# Fitting a minibinder to a scorpion metalloprotease toxin

How does a small protein grip a surface where acids, bases and greasy side chains sit side by side? Each charge must find a suitable neighbor, and each polar group pulled out of water needs a new partner. That was the problem posed by astacin-like metalloprotease toxin 1 from Centruroides.

The target sequence: MHSFLWPEGKIPYTYDPDADLDNCKNIIEEAMKTLSYKTKCITFLPWEDENDYIMVTTGTRCSSYIGRAGGKQILSLDTDKCDLSKCLHELCHAIGLIHEHQRKLRSDNVIIFWDNILNDEEKQFIVRSEYDVHNDEFDFNSIMLYEERFFSKDSRLPTIKAKNGRKLLTKKFTLSYSDICKIRKIYLGSDFKMKDV

The starting binder, 76 residues long: MKEIIKKVLKLAAKGDYKGAYRLLYKYMKENLGATDDDVEKLFDKKMDAFAKKNGKDSDNSYLTEEDLKKYLKKKR

In silico complex, binder last:
């Protein structure tokens, strides 16, 4: 049981009336439907008067809080780079998932090249075990895992690589099986059974 | 080792994670014969513990500048 989860998996959302989201609304709503359908435990509903809710807006990059922050919380989309995978990624943050490379298990699975990370972006690579609320294996296919050069100070230099020598995926198109299972395990607990996915 | 960890944590408290890593790496490689894996795992462990202790003060690691502005306005 974690206080940063949405009660009953119900997530109220609204759109910032001052933001130009015409390019992104259909995309993030498709991501919401995908998450609801695949997890069967998450419901996105239009905000009415709930105290805790997501306001979708525009920003200089895509971003979200981890889980339920309390009150209005921002989910930001870069409308020039908005696609289904980025919307799924940010909605997974709002549901309560951290980056896969910030899980405790990252230490056995990936190498971080600290010197190659852009200044001010190092926190994106710090382990955050306080949000790592499940014990699943490391998922190299997770929509929450960075590609090798993300936030690099030099496009020729990696910031992250797999320890087993495999190339990390440059593009993820949808949720991995483990992404779905993690969400179900967090919200449904030990009663979850893999055959129900 | 305790003294070097204190210096590493002081650099992390200033936001200098690269400097913290370089310091730990140099010390462990030069004085303990550590492997790269040894350094990485110890660094990850210490930064995780640091983040847990300081999460309330630095809990905006997943926020935009706009979110920070809104948070600061609320605290007024």
């Amino acid at each position: 049981m974690h206080s940063f989860l949405w009660p009953e998996g119900k997530i109220p959302y609204t759109y910032d009336p001052d933001a130009d989201l015409d390019n992104c609304k259909n995309i993030i709503e498709e991501a919401m439907k995908t998450l609801s359908y695949k997890t069967k435990c998450i419901t996105f509903l239009p905000w009415e008067d709930e105290n805790d809710y997501i306001m979708v807006t525009t920003g200089t990059r895509c971003s979200s809080y981890i889980g339920r922050a309390g009150g209005k919380q921002i989910l930001s989309l870069d409308t020039d780079k908005c696609d289904l995978s980025k919307c799924l990624h940010e909605l997974c943050h709002a549901i309560g998932l951290i980056h896969e490379h910030q899980r405790k298990l990252r230490s056995d699975n990936v190498i971080i090249f600290w010197d190659n990370i852009l200044n001010d972006e190092e926190k994106q690579f710090i382990v955050r075990s306080e949000y790592d609320v499940h014990n699943d294996e490391f998922d190299f296919n997770s929509i929450m895992l960075y590609e090798e050069r993300f936030f690099s100070k030099d496009s020729r230099l990696p910031t992250i690589k797999a320890k087993n020598g495999r190339k990390l995926l440059t593009k993820k198109f949808t949720l991995s099986y483990s992404d779905i299972c993690k969400i179900r395990k967090i919200y449904l607990g030990s009663d979850f059974k893999m055959k129900d996915v | 080792m305790k003294e070097i960890i204190k210096k590493v944590l002081k650099l992390a408290a200033k936001g200098d994670y690269k400097g913290a890593y370089r310091l730990l790496y140099k010390y462990m490689k030069e004085n303990l014969g550590a492997t790269d894996d040894d350094v990485e795992k110890l660094f990850d462990k210490k930064m995780d513990a640091f983040a847990k202790k300081n999460g309330k003060d630095s809990d905006n690691s997943y926020l935009t500048e706009e979110d920070l502005k809104k948070y600061l306005k609320k605290k007024r």

All structures and effects came from computation, with none measured by experiment. Each step altered the parent sequence, meaning the best design so far, and every change named was in the binder.

## Step 1: p.Asp37Glu and p.Lys52Leu

Binding-wise, this variant was predicted to be severely impaired. In the parent sequence, Asp37 formed a salt bridge with the target's Lys163, while Lys52 hydrogen-bonded to target Ser129 and lay against Glu130. Leucine could offer neither that bond nor a charge, but no reliable complex emerged to show which change mattered.

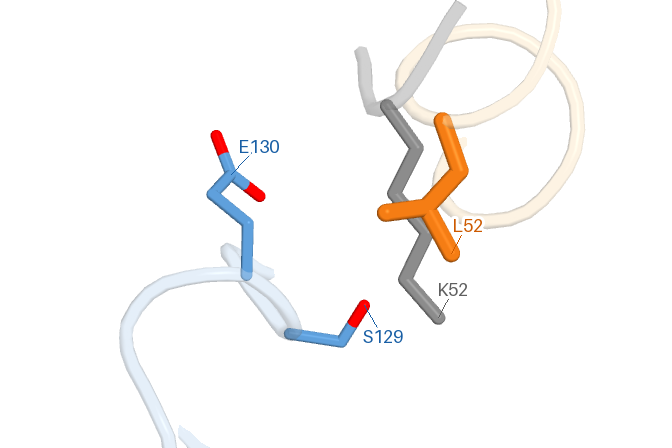
Binder p.Lys52Leu by target Ser129 and Glu130, with the old side chain gray, the new one orange and target residues blue. In every panel, a dashed line is a polar contact in that particular model; some don't hold up in repeat predictions, and the text doesn't count them.

## Step 2: p.Lys18Ala and p.Leu63Ile

Modelled binding moved sharply downward. Lys18, in the binder's second helix, had rested against target Trp114, Asp115, Ile117 and Glu122, hydrogen-bonding to Asn119 and the Ile117 backbone. Loop residue Leu63 had only grazed target Tyr65. The variant could not be placed with confidence, though alanine's lack of reach seemed the likelier cause.

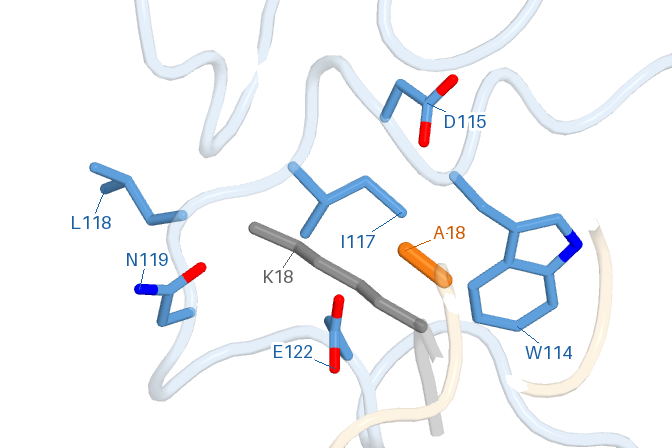
Binder p.Lys18Ala with target Trp114, Asp115, Ile117, Asn119 and Glu122.

## Step 3: p.Phe43Leu and p.Lys74Arg

In a word, the prediction was worse, and by a wide margin. Phe43, in the binder's third helix, had leaned on target Trp114, while Lys74 had no lasting contact. Losing an aromatic partner for tryptophan may have hurt, but the model found no convincing arrangement.

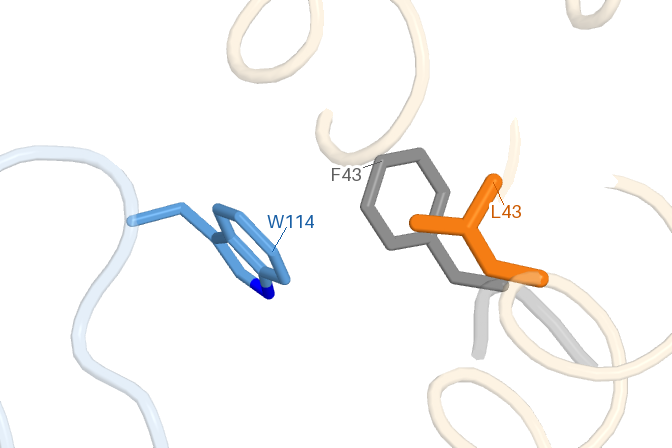
Binder p.Phe43Leu beside target Trp114.

## Step 4: p.Lys18Tyr and p.Asp67Lys

These changes greatly weakened predicted binding, leaving no trustworthy pose. A rigid ring replaced the flexible lysine that had reached target Ile117 and Asn119, perhaps a poor substitute. The charge reversal fell on the binder's fourth helix, where Asp67 had made no consistent contact.

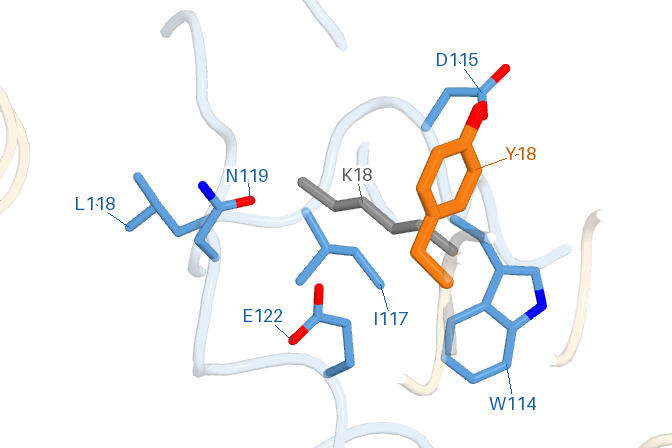
Binder p.Lys18Tyr among target Trp114, Ile117, Asn119 and Glu122.

## Step 5: p.Asp37Phe and p.Phe43Leu

The binder was expected to hold on far more loosely than the parent sequence. This pair removed both the acid facing target Lys163 and the ring against target Trp114. Either loss could have contributed, and the binder's placement was uncertain.

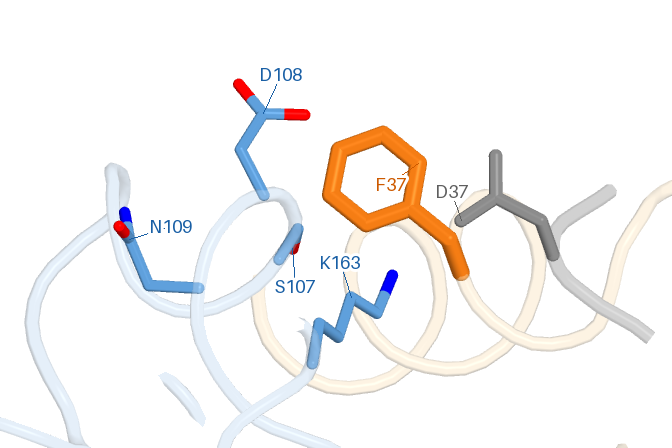
Binder p.Asp37Phe near target Asp108 and Lys163, with the variant overlaid on the earlier pose.

## Step 6: p.Asp48Gln and p.Asp67Tyr

Predicted binding was badly impaired. The binder's Asp48 had touched target Val127 and hydrogen-bonded to both the backbone and side chain of Ser129, whereas Asp67 had no regular partner. Longer, neutral glutamine may have fitted those bonds poorly, though there was no dependable structure to inspect.

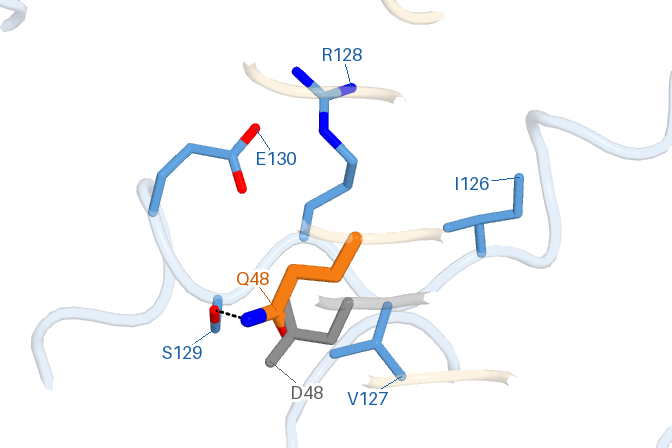
Binder p.Asp48Gln along target Val127, Arg128 and Ser129.

## Step 7: p.Arg22Ser and p.Asp37Glu

Per the model, binding moved downward. The binder's Arg22 had formed a salt bridge with target Asp115, which serine scarcely reached. Glu37 lost the bridge to target Lys163 and sat near target Asp108, acid against acid. Apparently, keeping the charge was not enough when the side chain grew longer.

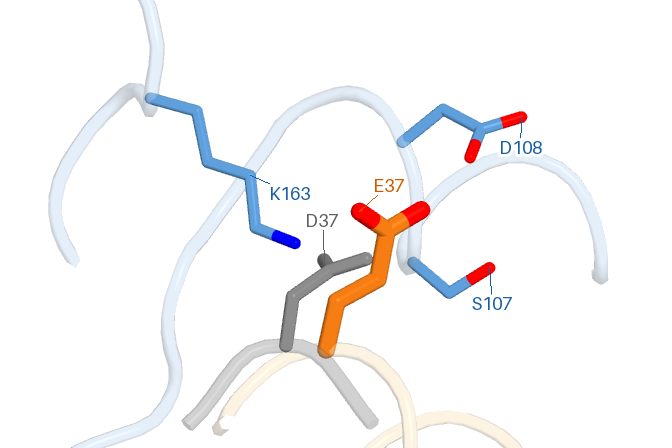
Binder p.Asp37Glu with target Ser107, Asp108 and Lys163.

## Step 8: p.Ala51Lys and p.Lys52Glu

The computed verdict was worse. The binder's Ala51 had nestled against target Arg128, but lysine only brushed Ser129 and Glu130. Glu52 lost its predecessor's contacts with those two residues, possibly repelled by Glu130. New contacts from binder Lys56 to target Ala69, and from binder Asp59 to target Ser64 and His93, evidently did not compensate.

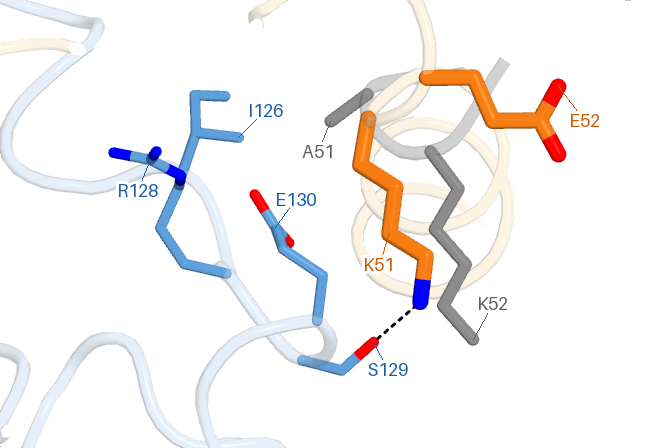
Binder p.Ala51Lys and p.Lys52Glu facing target Arg128, Ser129 and Glu130.

## Step 9: p.Lys18Glu and p.Glu40Asp

This pair weakened modelled binding, and the binder docked differently. Glu18 lay against target Phe173, having left lysine's old partners. Position 40 exchanged its salt bridge with target Lys163 for one with target Lys38 and touched Tyr177. An acid was plausibly unwelcome between target Asp115 and Glu122.

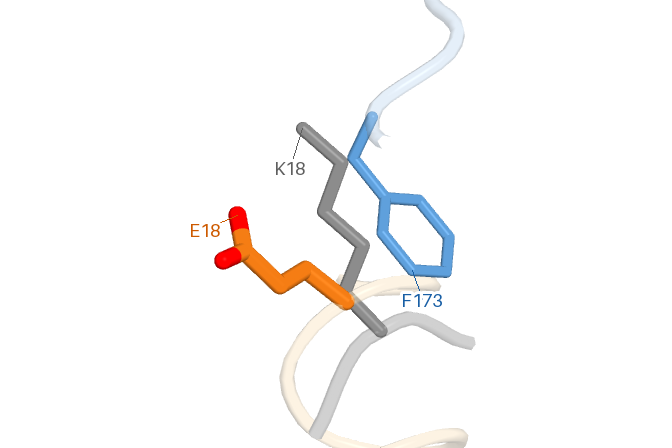
Binder p.Lys18Glu by target Phe173, with the old binder overlaid on the new pose.

## Step 10: p.Glu40Gln and p.Lys73Glu

The binder was predicted to hold on much more tightly, and this variant became the parent sequence. Position 40 traded its salt bridge with target Lys163 for a hydrogen bond to the backbone of target Ile112. Glutamine's amide can donate as well as accept hydrogen bonds, which may have suited that strand. Position 73 had no stable contact before or after, though its share could not be separated. The pose shifted, bringing binder Leu63 against target Ser63 and, less favorably, binder Lys41 near target Lys163.

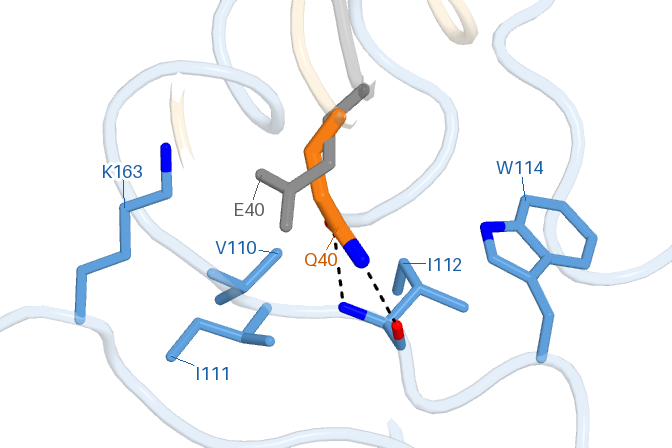
Binder p.Glu40Gln alongside target Val110, Ile112 and Lys163.

## Step 11: p.Phe43Leu and p.Ala51Val

Against the new parent sequence, computed binding was impaired. Leu43 still met target Trp114, but Val51 lost alanine's contact with target Arg128 and merely skimmed Glu130. Binder Asp48 and Lys52 also lost packing against target Ser129 and Glu130, respectively. That suggested a loosened third helix, despite new contacts from binder Tyr17 to target Trp114 and binder Gln40 to target Ile111.

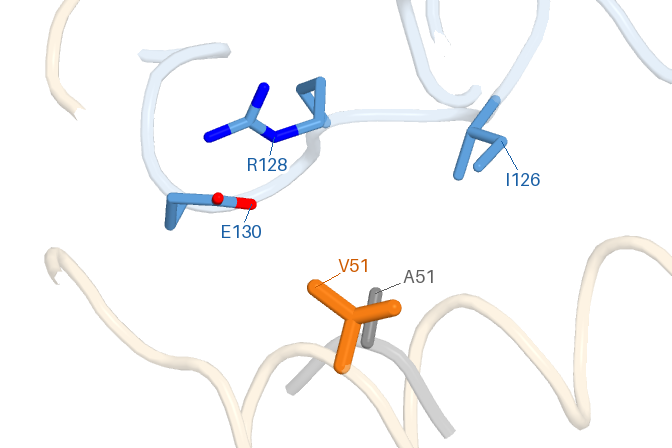
Binder p.Ala51Val near target Ile126, Arg128 and Glu130.

## Step 12: p.Lys18Phe and p.Lys41Arg

Predicted binding moved downward. Phe18 still touched target Trp114, Asp115 and Glu122, but could not hydrogen-bond to Ile117 or Asn119. Arg41 kept lysine's salt bridge with target Asp108, stayed near Lys163, and hydrogen-bonded to the backbone of Ser107, where lysine had simply packed. The bonds lost at position 18 looked the likelier explanation.

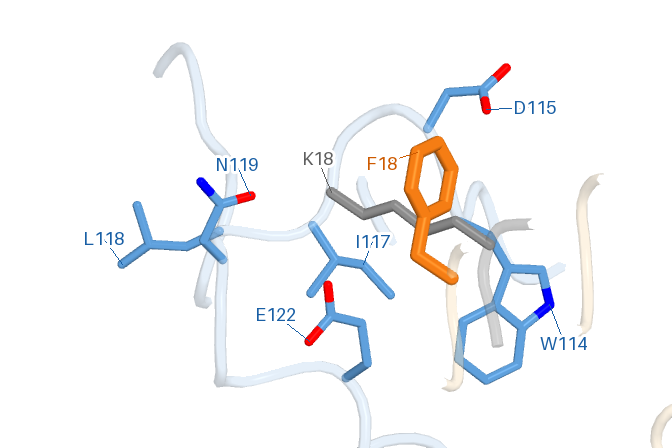
Binder p.Lys18Phe with target Trp114, Asp115, Ile117, Asn119 and Glu122.

## Step 13: p.Tyr17Lys and p.Ser61Leu

The model's verdict was far worse, with no credible docking. The binder's Tyr17 had covered target Glu122, Lys123 and Ile126, and its loop residue Ser61 had touched target Ile66. Losing the broad ring or crowding the loop could each have been responsible.

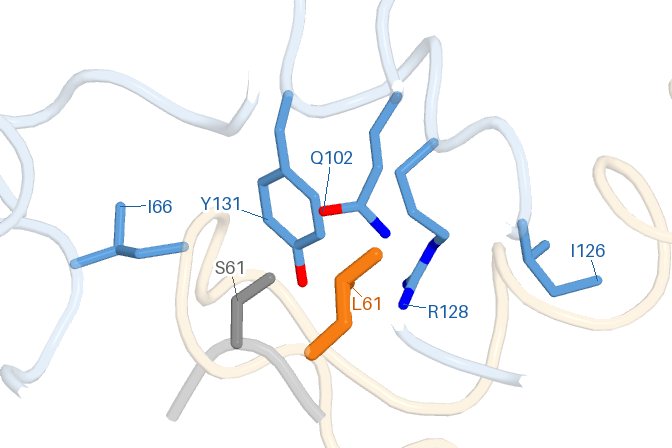
Binder p.Ser61Leu near target Ile66, Gln102 and Arg128, with the variant overlaid on the earlier pose.

## Step 14: p.Lys18Met and p.Lys41Leu

These changes sharply weakened expected binding. Met18, resembling lysine without its charged tip, made only glancing contacts and neither hydrogen bond. Leu41 touched target Ser107 but lost the bridge to Asp108. The pose shifted, placing binder Arg22 near the similarly charged target Lys153 and parting binder Leu63 from target Ser63. Hydrocarbon alone seemed inadequate here.

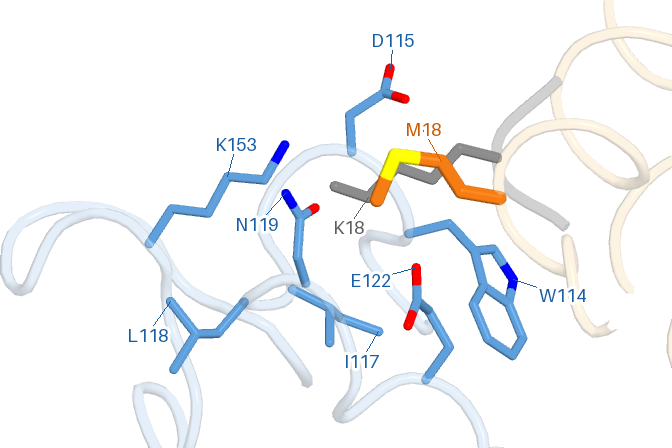
Binder p.Lys18Met with target Trp114, Ile117, Asn119, Glu122 and Lys153.

## Step 15: p.Ala51Val and p.Asp57Glu

The binder was predicted to hold on more tightly, and both changes were kept. This time, with Phe43 intact, Val51 stayed against target Arg128, so valine's fit seemed to depend on context. Loop position 57 had no persistent contact as either acid.

As the pose shifted, binder Asp59 gained a salt bridge with target Lys123 and a backbone hydrogen bond to Arg128. Binder Asn60 paired backbones with target Ile66, while binder Lys52 stopped packing against target Ser129. The loop's new contacts may have explained the gain, but neither change could take sole credit.

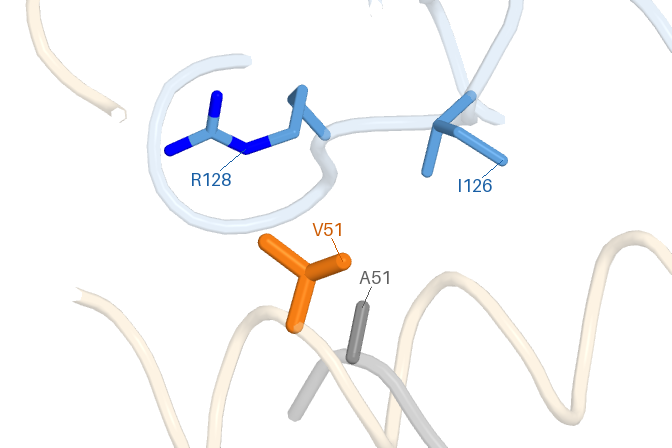
Binder p.Ala51Val beside target Ile126 and Arg128.

## What this target wanted

The best design carried p.Glu40Gln, p.Ala51Val, p.Asp57Glu and p.Lys73Glu. Its modelled interface was confident, and its predicted binding far exceeded that of the starting design.

Its sequence: MKEIIKKVLKLAAKGDYKGAYRLLYKYMKENLGATDDDVQKLFDKKMDAFVKKNGKESDNSYLTEEDLKKYLEKKR

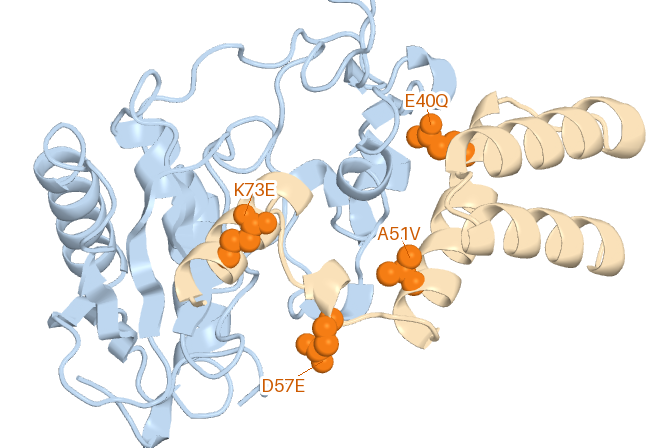
The final complex, with the target pale blue, the binder pale orange and side chains differing from the start as orange spheres.

Because changes came in pairs, the preferences were inferred. On the binder's second helix, the predictions favored Lys18 hydrogen-bonding to target Ile117 and Asn119, aromatic Tyr17 over target Ile126, and basic Arg22 opposite target Asp115. Binder Tyr21 and Phe43 supplied rings against target Trp114.

On the third helix, they favored short acids at 37 and 48, facing target Lys163 and Ser129, and neutral Gln40 bonding to the backbone of target Val110 and Ile112. They also favored a base at 41 for target Asp108, a compact nonpolar residue at 51 against target Arg128, and Lys52 beside target Glu130.

Binder Asp44, never varied, bridged to target Arg106. The loop from 59 to 64 extended the interface, with binder Tyr62 reaching target Ile66, His93, His99 and Gln102.

The predictions argued against replacing Lys18, shrinking Phe43, lengthening the acids at 37 and 48, putting acid beside acid, or exchanging well-placed polar side chains for greasy ones.